# A minibinder against *Ignisphaera aggregans* class IV adenylate cyclase

The starting design is a 64-residue helical minibinder that lies across the β-strands of class IV adenylate cyclase from *Ignisphaera aggregans* and reaches the flanking helices. All structures and binding outcomes here are computed predictions, with no experimental measurements behind them.

Target sequence: MLKEFEIKVPVDDLEYVEKNLRKLGAIFIGFYEEHDYYVDMRPCIDLMLVDSALRIRLSKDLVKGGITSELTFKGPKERHEFAKIRKEVTVTIDSGKKMLDIFKSLGFNVTAVVLKRRKIFRYNNYRIYLDDVESLGKFVEIEFVSENENVSGVEEVFTDLVNILDLPKIFISKSYLELLLEKNLQISTSKS

Starting binder: SRFPFPTNIDDLENNPDAELFAESFKIYLDALDRDAAGDDDPEVQRIAAMSDDEYFEEYKAARQ

Backbone model:
Amino acid sequence: MLKEFEIKVPVDDLEYVEKNLRKLGAIFIGFYEEHDYYVDMRPCIDLMLVDSALRIRLSKDLVKGGITSELTFKGPKERHEFAKIRKEVTVTIDSGKKMLDIFKSLGFNVTAVVLKRRKIFRYNNYRIYLDDVESLGKFVEIEFVSENENVSGVEEVFTDLVNILDLPKIFISKSYLELLLEKNLQISTSKS
Amino acid sequence: SRFPFPTNIDDLENNPDAELFAESFKIYLDALDRDAAGDDDPEVQRIAAMSDDEYFEEYKAARQ
Repeated sequence: MLKEFEIKVPVDDLEYVEKNLRKLGAIFIGFYEEHDYYVDMRPCIDLMLVDSALRIRLSKDLVKGGITSELTFKGPKERHEFAKIRKEVTVTIDSGKKMLDIFKSLGFNVTAVVLKRRKIFRYNNYRIYLDDVESLGKFVEIEFVSENENVSGVEEVFTDLVNILDLPKIFISKSYLELLLEKNLQISTSKS
Repeated sequence: SRFPFPTNIDDLENNPDAELFAESFKIYLDALDRDAAGDDDPEVQRIAAMSDDEYFEEYKAARQ
């Protein structure tokens, strides 16, 4: 059984991290522009209240061209020390635009749109995501996949890679959706 | 540095800036691979020393 663990770290300079990844011999996987539409399912279910999300992603491949779309349910977080796990159910869809139209026709609205450009690297059992997120800034996400169910080794594995990549030891538990919603609330209430 | 995000979902498919970026990025990736393989072409080395965003801006400027 495979377990996926993820950390998120804010960074000042994605180019610096990229150079370190290439020195390490990490394999470039791809570069994407992702438009993530989060659907508000009230009054049927208050997804935020139950720490869940429904996302429609339109993903443009900035290397090969073309657009793919997905519908994803993200369930509540389980927390380990500084990494998180969620149940995720994803289906590839023919048209993210039409899926948005379906939800809008049913009377549901988009809560927020997260826009990012994402470079993906692979190194051993790590996937490393270099994210430039509109309005939020720059982040590195690291996913670690283990066949071992022993969780106690996970800290050491992330700490080693964080040191090698010269990343700040600041681990963000919030999703980009949560960060964006907090920022938008601050702007709304920050009037002079 | 990079090109702006489209404001209209319909423009995601038909974004000339994204197409121009993809053109420059293919050249940039080729330069990175050739430099790593020991290609001593000065132009390859010059491009490989840049960021992809820096090369894109140069590439874009040359086409205006």

In the binder's N-terminal loop, F3 and P4 form backbone hydrogen bonds with target R117, while F5 rests against target E33, L115, K116, R117 and E134. Binder helix 1 sets I9 against target Y37, L58 and K97, and L12 against target H35, L58, K60 and I67. On helix 2, F21, F25 and L29 cover a hydrophobic patch formed by target F28, F31, L62 and V63. On helix 4, D52 pairs with target K119.

Each design makes swaps in the best binder so far, called the reference, and is compared with it.

## Helix 1 and the edge of the hydrophobic patch

With D10->E, E13->R and L32->I, predicted binding is greatly reduced. In the starting binder, D10 forms a salt bridge with target K97, E13 lies against target I67, and L32 on helix 2 meets target R22. The swaps lengthen an acid, reverse a charge and put a β-branched residue in a helix. The variant cannot be placed reliably, so the cause is unresolved.

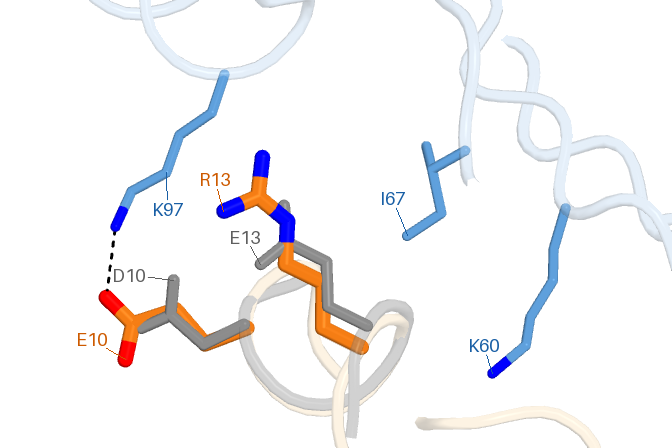
Binder swaps E13->R and D10->E near target K60, I67 and K97, with old side chains gray, new ones orange and target residues blue. Only one of the repeated predictions is pictured each time, with dashes for its possible hydrogen bonds; the text goes by what most predictions agree on, which may be fewer bonds.

With L29->N alone, predicted affinity increases. Asparagine keeps leucine's contact with target F28 and adds a hydrogen bond to target R22, which suggests that a small amide suits this border between aromatic and charged surface. Among other shifts, binder A22 gains contact with target V63, and binder S51 loses its hydrogen bond to target E15. This design becomes the reference.

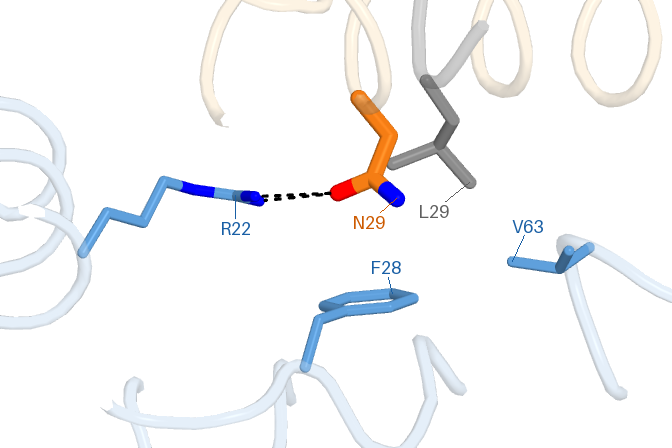
Binder L29->N with target R22, F28 and V63.

## The N-terminal loop and helix 1

The design with R2->K and P6->A is superior by the score. Neither residue at binder position 2 holds a lasting target contact at this stage. P6 lies against target E33 and H35 and makes a backbone hydrogen bond to H35, whereas A6 makes one to E33. Removing the proline ring frees a backbone NH and may let the loop settle better, although neither swap is tested alone. Both are carried forward.

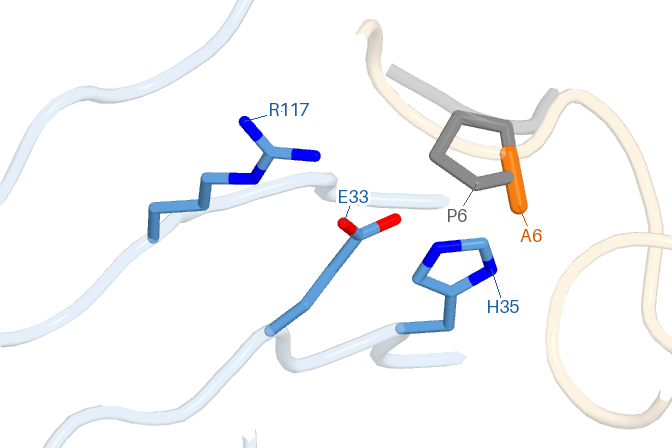
Binder P6->A with target E33, H35 and R117.

When I9->V is paired with F21->Y, predicted affinity decreases. The shorter valine still touches target L58 and K97 but no longer reaches Y37. On helix 2, tyrosine keeps the contacts with target F31 and L62 while bringing a hydroxyl to a nonpolar site. Either effect could explain the decline.

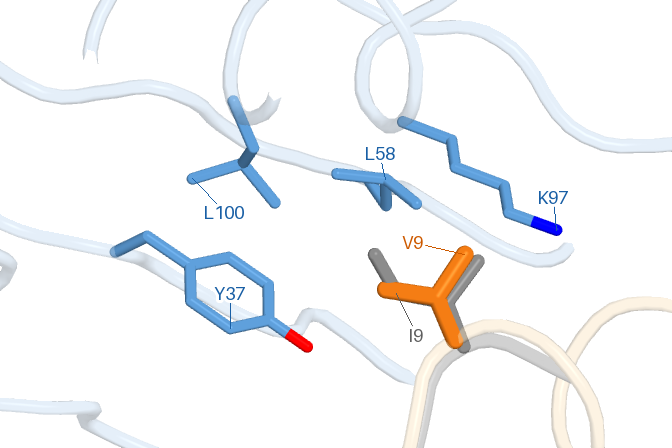
Binder I9->V with target Y37, L58, K97 and L100.

A6->L gives a design that is inferior by the score. The backbone hydrogen bond moves from target E33 back to H35, binder F5 loses contact with target E33, and binder K26 with target V63. Leucine thus shares proline's bonding partner, and the small alanine appears to seat the loop better than either.

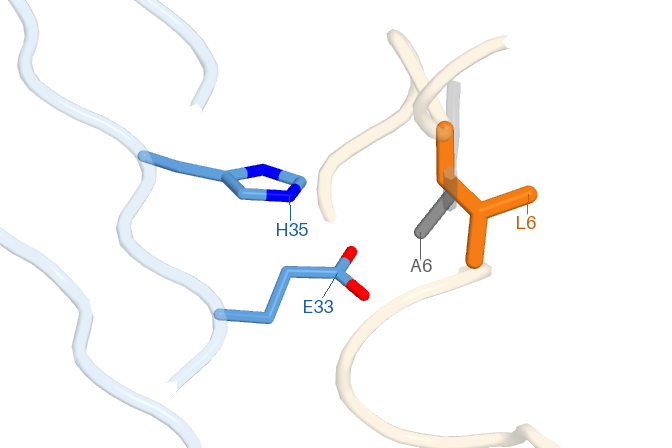
Binder A6->L with target E33 and H35.

## Helix 2 and the surrounding contacts

With D33->W and S51->Q, predicted affinity decreases sharply. On helix 2, tryptophan trades a salt bridge to target R22 for packing against target R22 and F28. In the loop before helix 4, glutamine rests on target E15, which serine only grazes. Binder A22 and K26 lose target V63, and binder A36 loses target K23, so the bulky ring may be displacing helix 2.

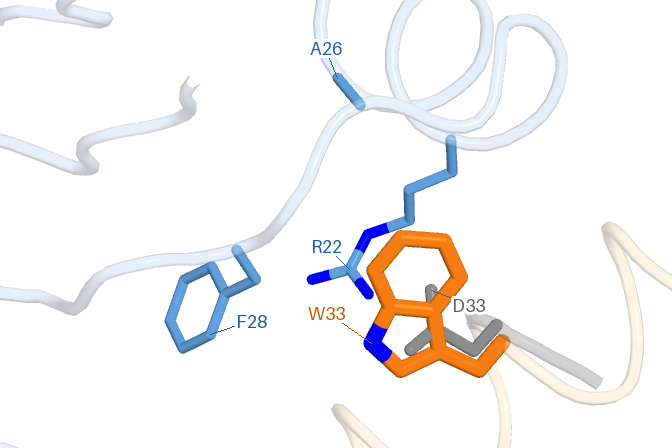
Binder D33->W with target R22, A26 and F28.

The combination of F3->L, N29->D and D53->E is far inferior by the score. In the reference, F3 touches target L62 and R117, N29 bonds to target R22, and D53 on helix 4 has no stable partner. Losing the ring or placing a charge beside target F28 could be costly, but no dependable binding geometry emerges to tell these apart.

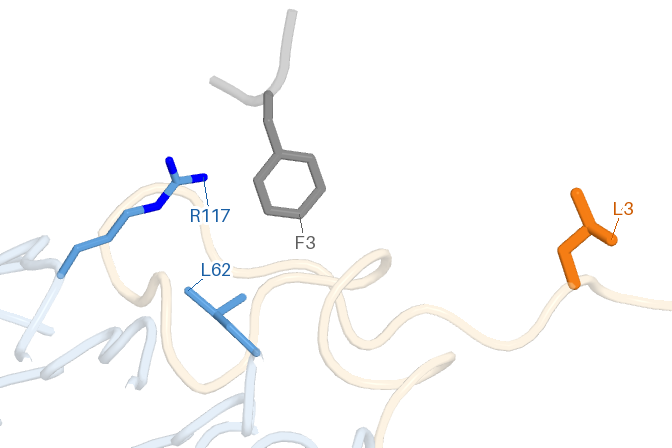
Binder F3->L, overlaid on the reference pose, with target L62 and R117.

F25->D together with S51->E leaves predicted binding greatly reduced and the binder's placement uncertain. F25 sits centrally on helix 2, against target F28, F31, V63 and K119. Aspartate would put a charge into this largely nonpolar site, while glutamate at position 51 could repel target E15.

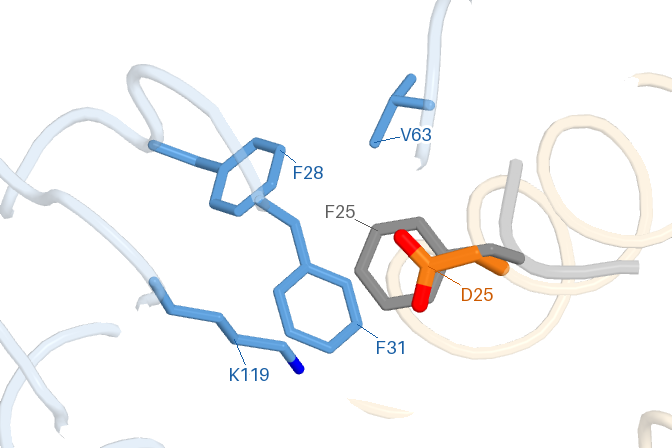
Binder F25->D with target F28, F31, V63 and K119.

For F21->L with F25->M, predicted affinity decreases steeply, and the complex is poorly defined. Both replacements are hydrophobic, yet they remove the two rings that meet target F31 and its neighbours. The patch probably needs aromatic size and shape at one or both positions.

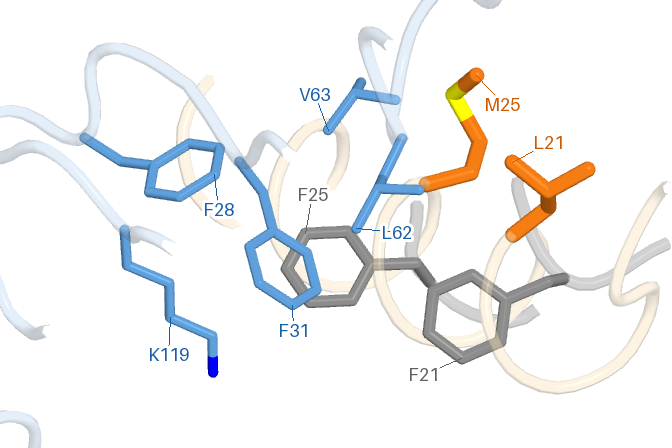
Binder F25->M and F21->L with target F28, F31, L62, V63 and K119.

A design carrying P4->G, I9->E and N29->Q is far inferior by the score and has no trustworthy docked position. Glycine may loosen the loop where P4 bonds to target R117. Glutamate brings charge to the site where I9 meets target Y37 and L58, and glutamine lengthens the amide facing target R22. Their separate costs are unknown.

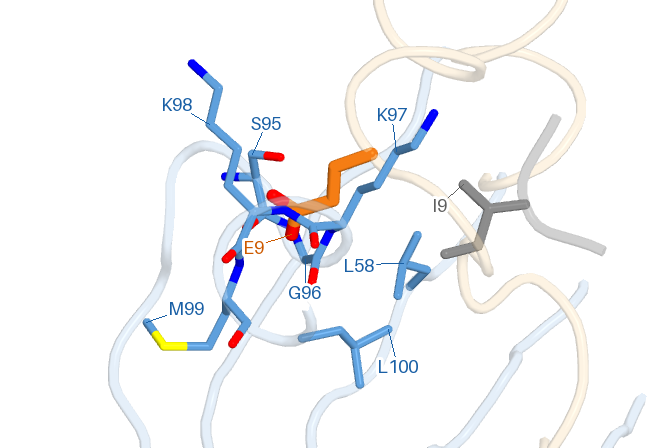
Binder I9->E, overlaid on the reference pose, with target residues including L58, K97 and L100.

## The strand face and the rim at target R22

With F5->W, L12->F and N29->Q, predicted binding is reduced. F12 adds contacts with target L58 and S59, and Q29 preserves the interactions of asparagine. W5, however, keeps none of the broad packing of F5, while binder F3 lets go of target R117 and binder I9 of target Y37. The larger ring probably unseats the loop, outweighing new helix 4 contacts with target F31 and R117.

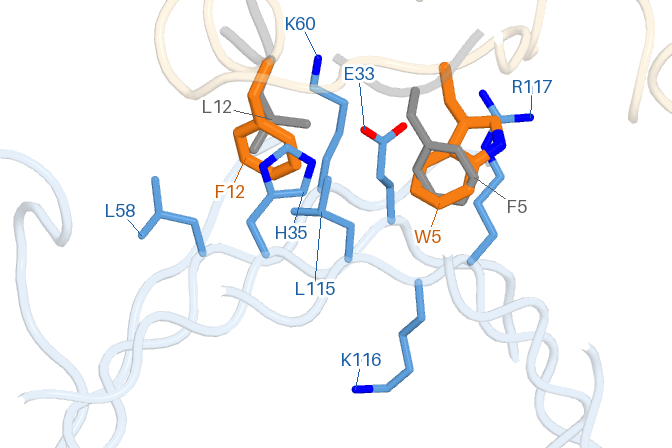
Binder L12->F and F5->W with target E33, H35, L58, K60, L115, K116 and R117.

After N29->E, S51->V and D52->S, predicted affinity decreases greatly. The swaps put an acid beside target F28, a nonpolar group near target E15, and a serine in place of the salt bridge to target K119. The modelled arrangement is too uncertain to show which matters most.

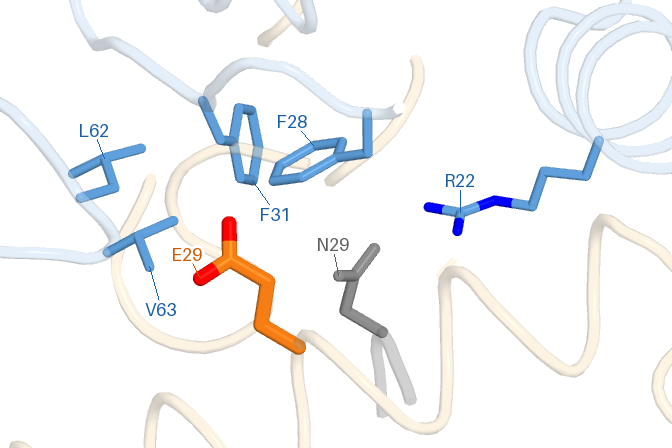
Binder N29->E, overlaid on the reference pose, with target R22, F28, F31, L62 and V63.

Pairing N29->I with S51->H is far inferior by the score. Isoleucine touches target F28 but cannot replace the hydrogen bond to target R22, and histidine gains a hydrogen bond to target E15. The result agrees with the earlier preference for asparagine over leucine, though H51 may share responsibility.

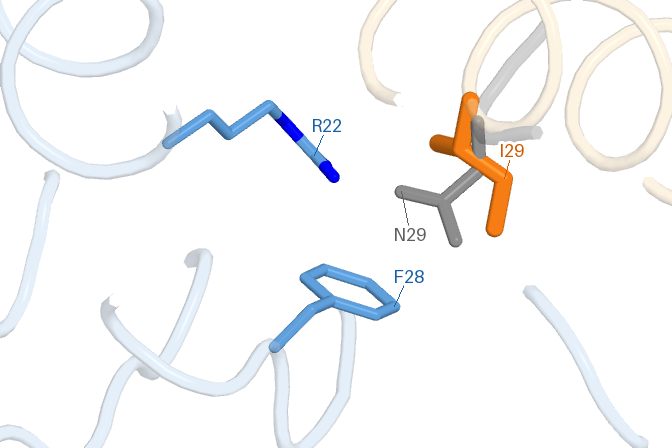
Binder N29->I with target R22 and F28.

With N29->E on its own, predicted binding is reduced. Glutamate keeps contact with target F28 and forms a salt bridge with target R22, so the contacts alone do not explain the loss. Stripping water from a carboxylate beside an aromatic ring may cost more than the ion pair returns.

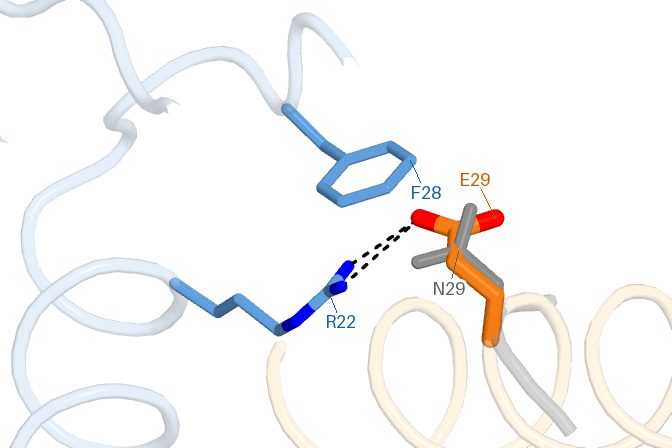
Binder N29->E with target R22 and F28.

Combining F3->L, I9->L and L12->F decreases predicted affinity. On helix 1, L9 retains the partners of isoleucine, and F12 again adds target L58 and S59. In the loop, L3 loses the hold that F3 has on target L62 and R117. That loss is a plausible cause, but it is not isolated.

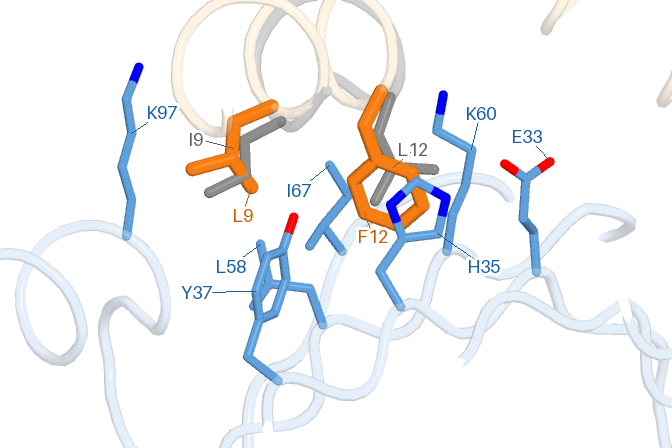
Binder L12->F and I9->L with target E33, H35, Y37, L58, K60, I67 and K97.

## Peripheral positions and the site at target F31 and K119

With D11->E and S24->A, predicted binding is improved. Neither binder position engages the target consistently before or after, so the contacts offer no explanation. Glutamate and alanine favor helices more than aspartate and serine do, and may stabilize helices 1 and 2. Both swaps enter the reference.

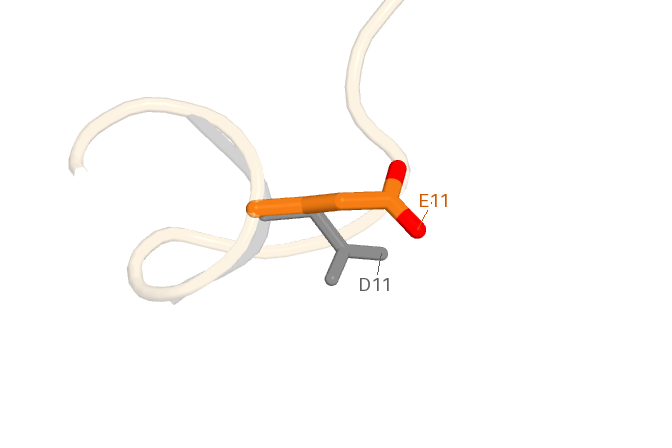
Binder D11->E, with no target residue near enough to be drawn.

The design with F3->L and F25->K is far inferior by the score. Here L3 keeps the backbone bond and packing with target R117, but loses target L62. K25 retains contact with target F31, gives up target F28 and V63, and brings a positive charge near target K119. Lost packing and repulsion at position 25 seem the likelier cause.

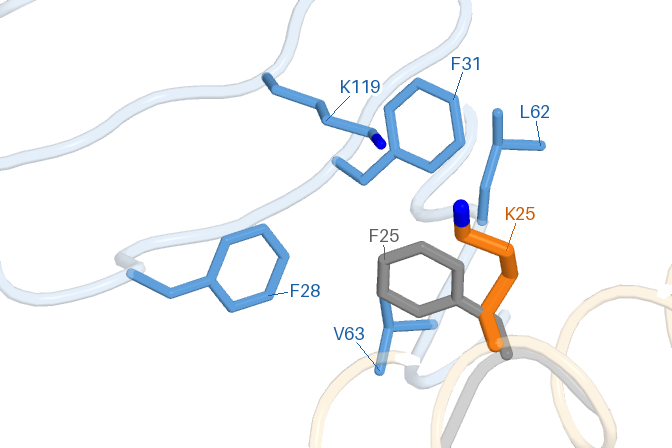
Binder F25->K with target F28, F31, L62, V63 and K119.

With K2->S, D52->L and Y55->F, predicted affinity increases. Binder positions 2 and 55 have no persistent target partner in either form. On helix 4, L52 exchanges the salt bridge with target K119 for packing against target F31, while binder F3 loses target L62 and binder A48 loses a backbone bond to target K19. Fuller cover of the hydrophobic patch may account for the gain, although the swaps are not separated. All three are kept.

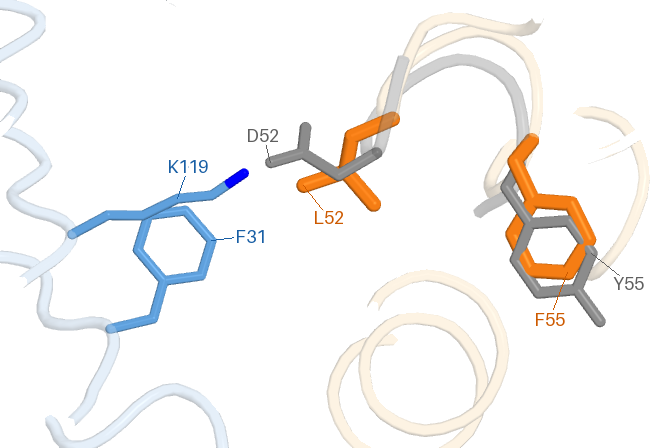
Binder D52->L and Y55->F with target F31 and K119.

## The whole interface

The best design carries R2->S (by way of lysine), P6->A, D11->E, S24->A, L29->N, D52->L and Y55->F. It is far superior to the start by the score, and its interface is predicted with confidence.

Final binder: SSFPFATNIDELENNPDAELFAEAFKIYNDALDRDAAGDDDPEVQRIAAMSLDEFFEEYKAARQ

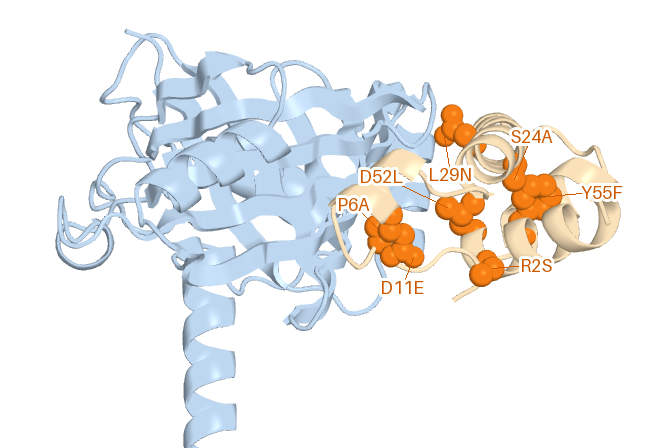
The final complex, with the target pale blue, the binder pale orange and side chains that differ from the start as orange spheres.

The predictions favor phenylalanines at binder positions 21 and 25 over the patch of target F28, F31, L62 and V63, with leucine at 52 alongside. Designs that put a charge at 25 or remove both rings fare very poorly. At the rim, target R22 is best met by asparagine at binder position 29, which is preferred to leucine and glutamate in single swaps. The best design also keeps the salt bridge from binder D33 to that arginine.

Along the target's strands, the favored binder loop has F3 and P4 bonding through the backbone to target R117, F5 lying across target E33 and L115 to R117, and a small alanine at 6. Leucine at 6 is disfavored, as are the combinations containing leucine at 3 or tryptophan at 5. Helix 1 contributes the aliphatic I9 and L12, plus the acidic D10 opposite target K97.

Extra bulk, contacts or salt bridges do not by themselves raise predicted affinity. The predictions favor a binder that keeps aromatic rings on the hydrophobic patch, places a short neutral amide at its edge, and avoids crowding the N-terminal loop.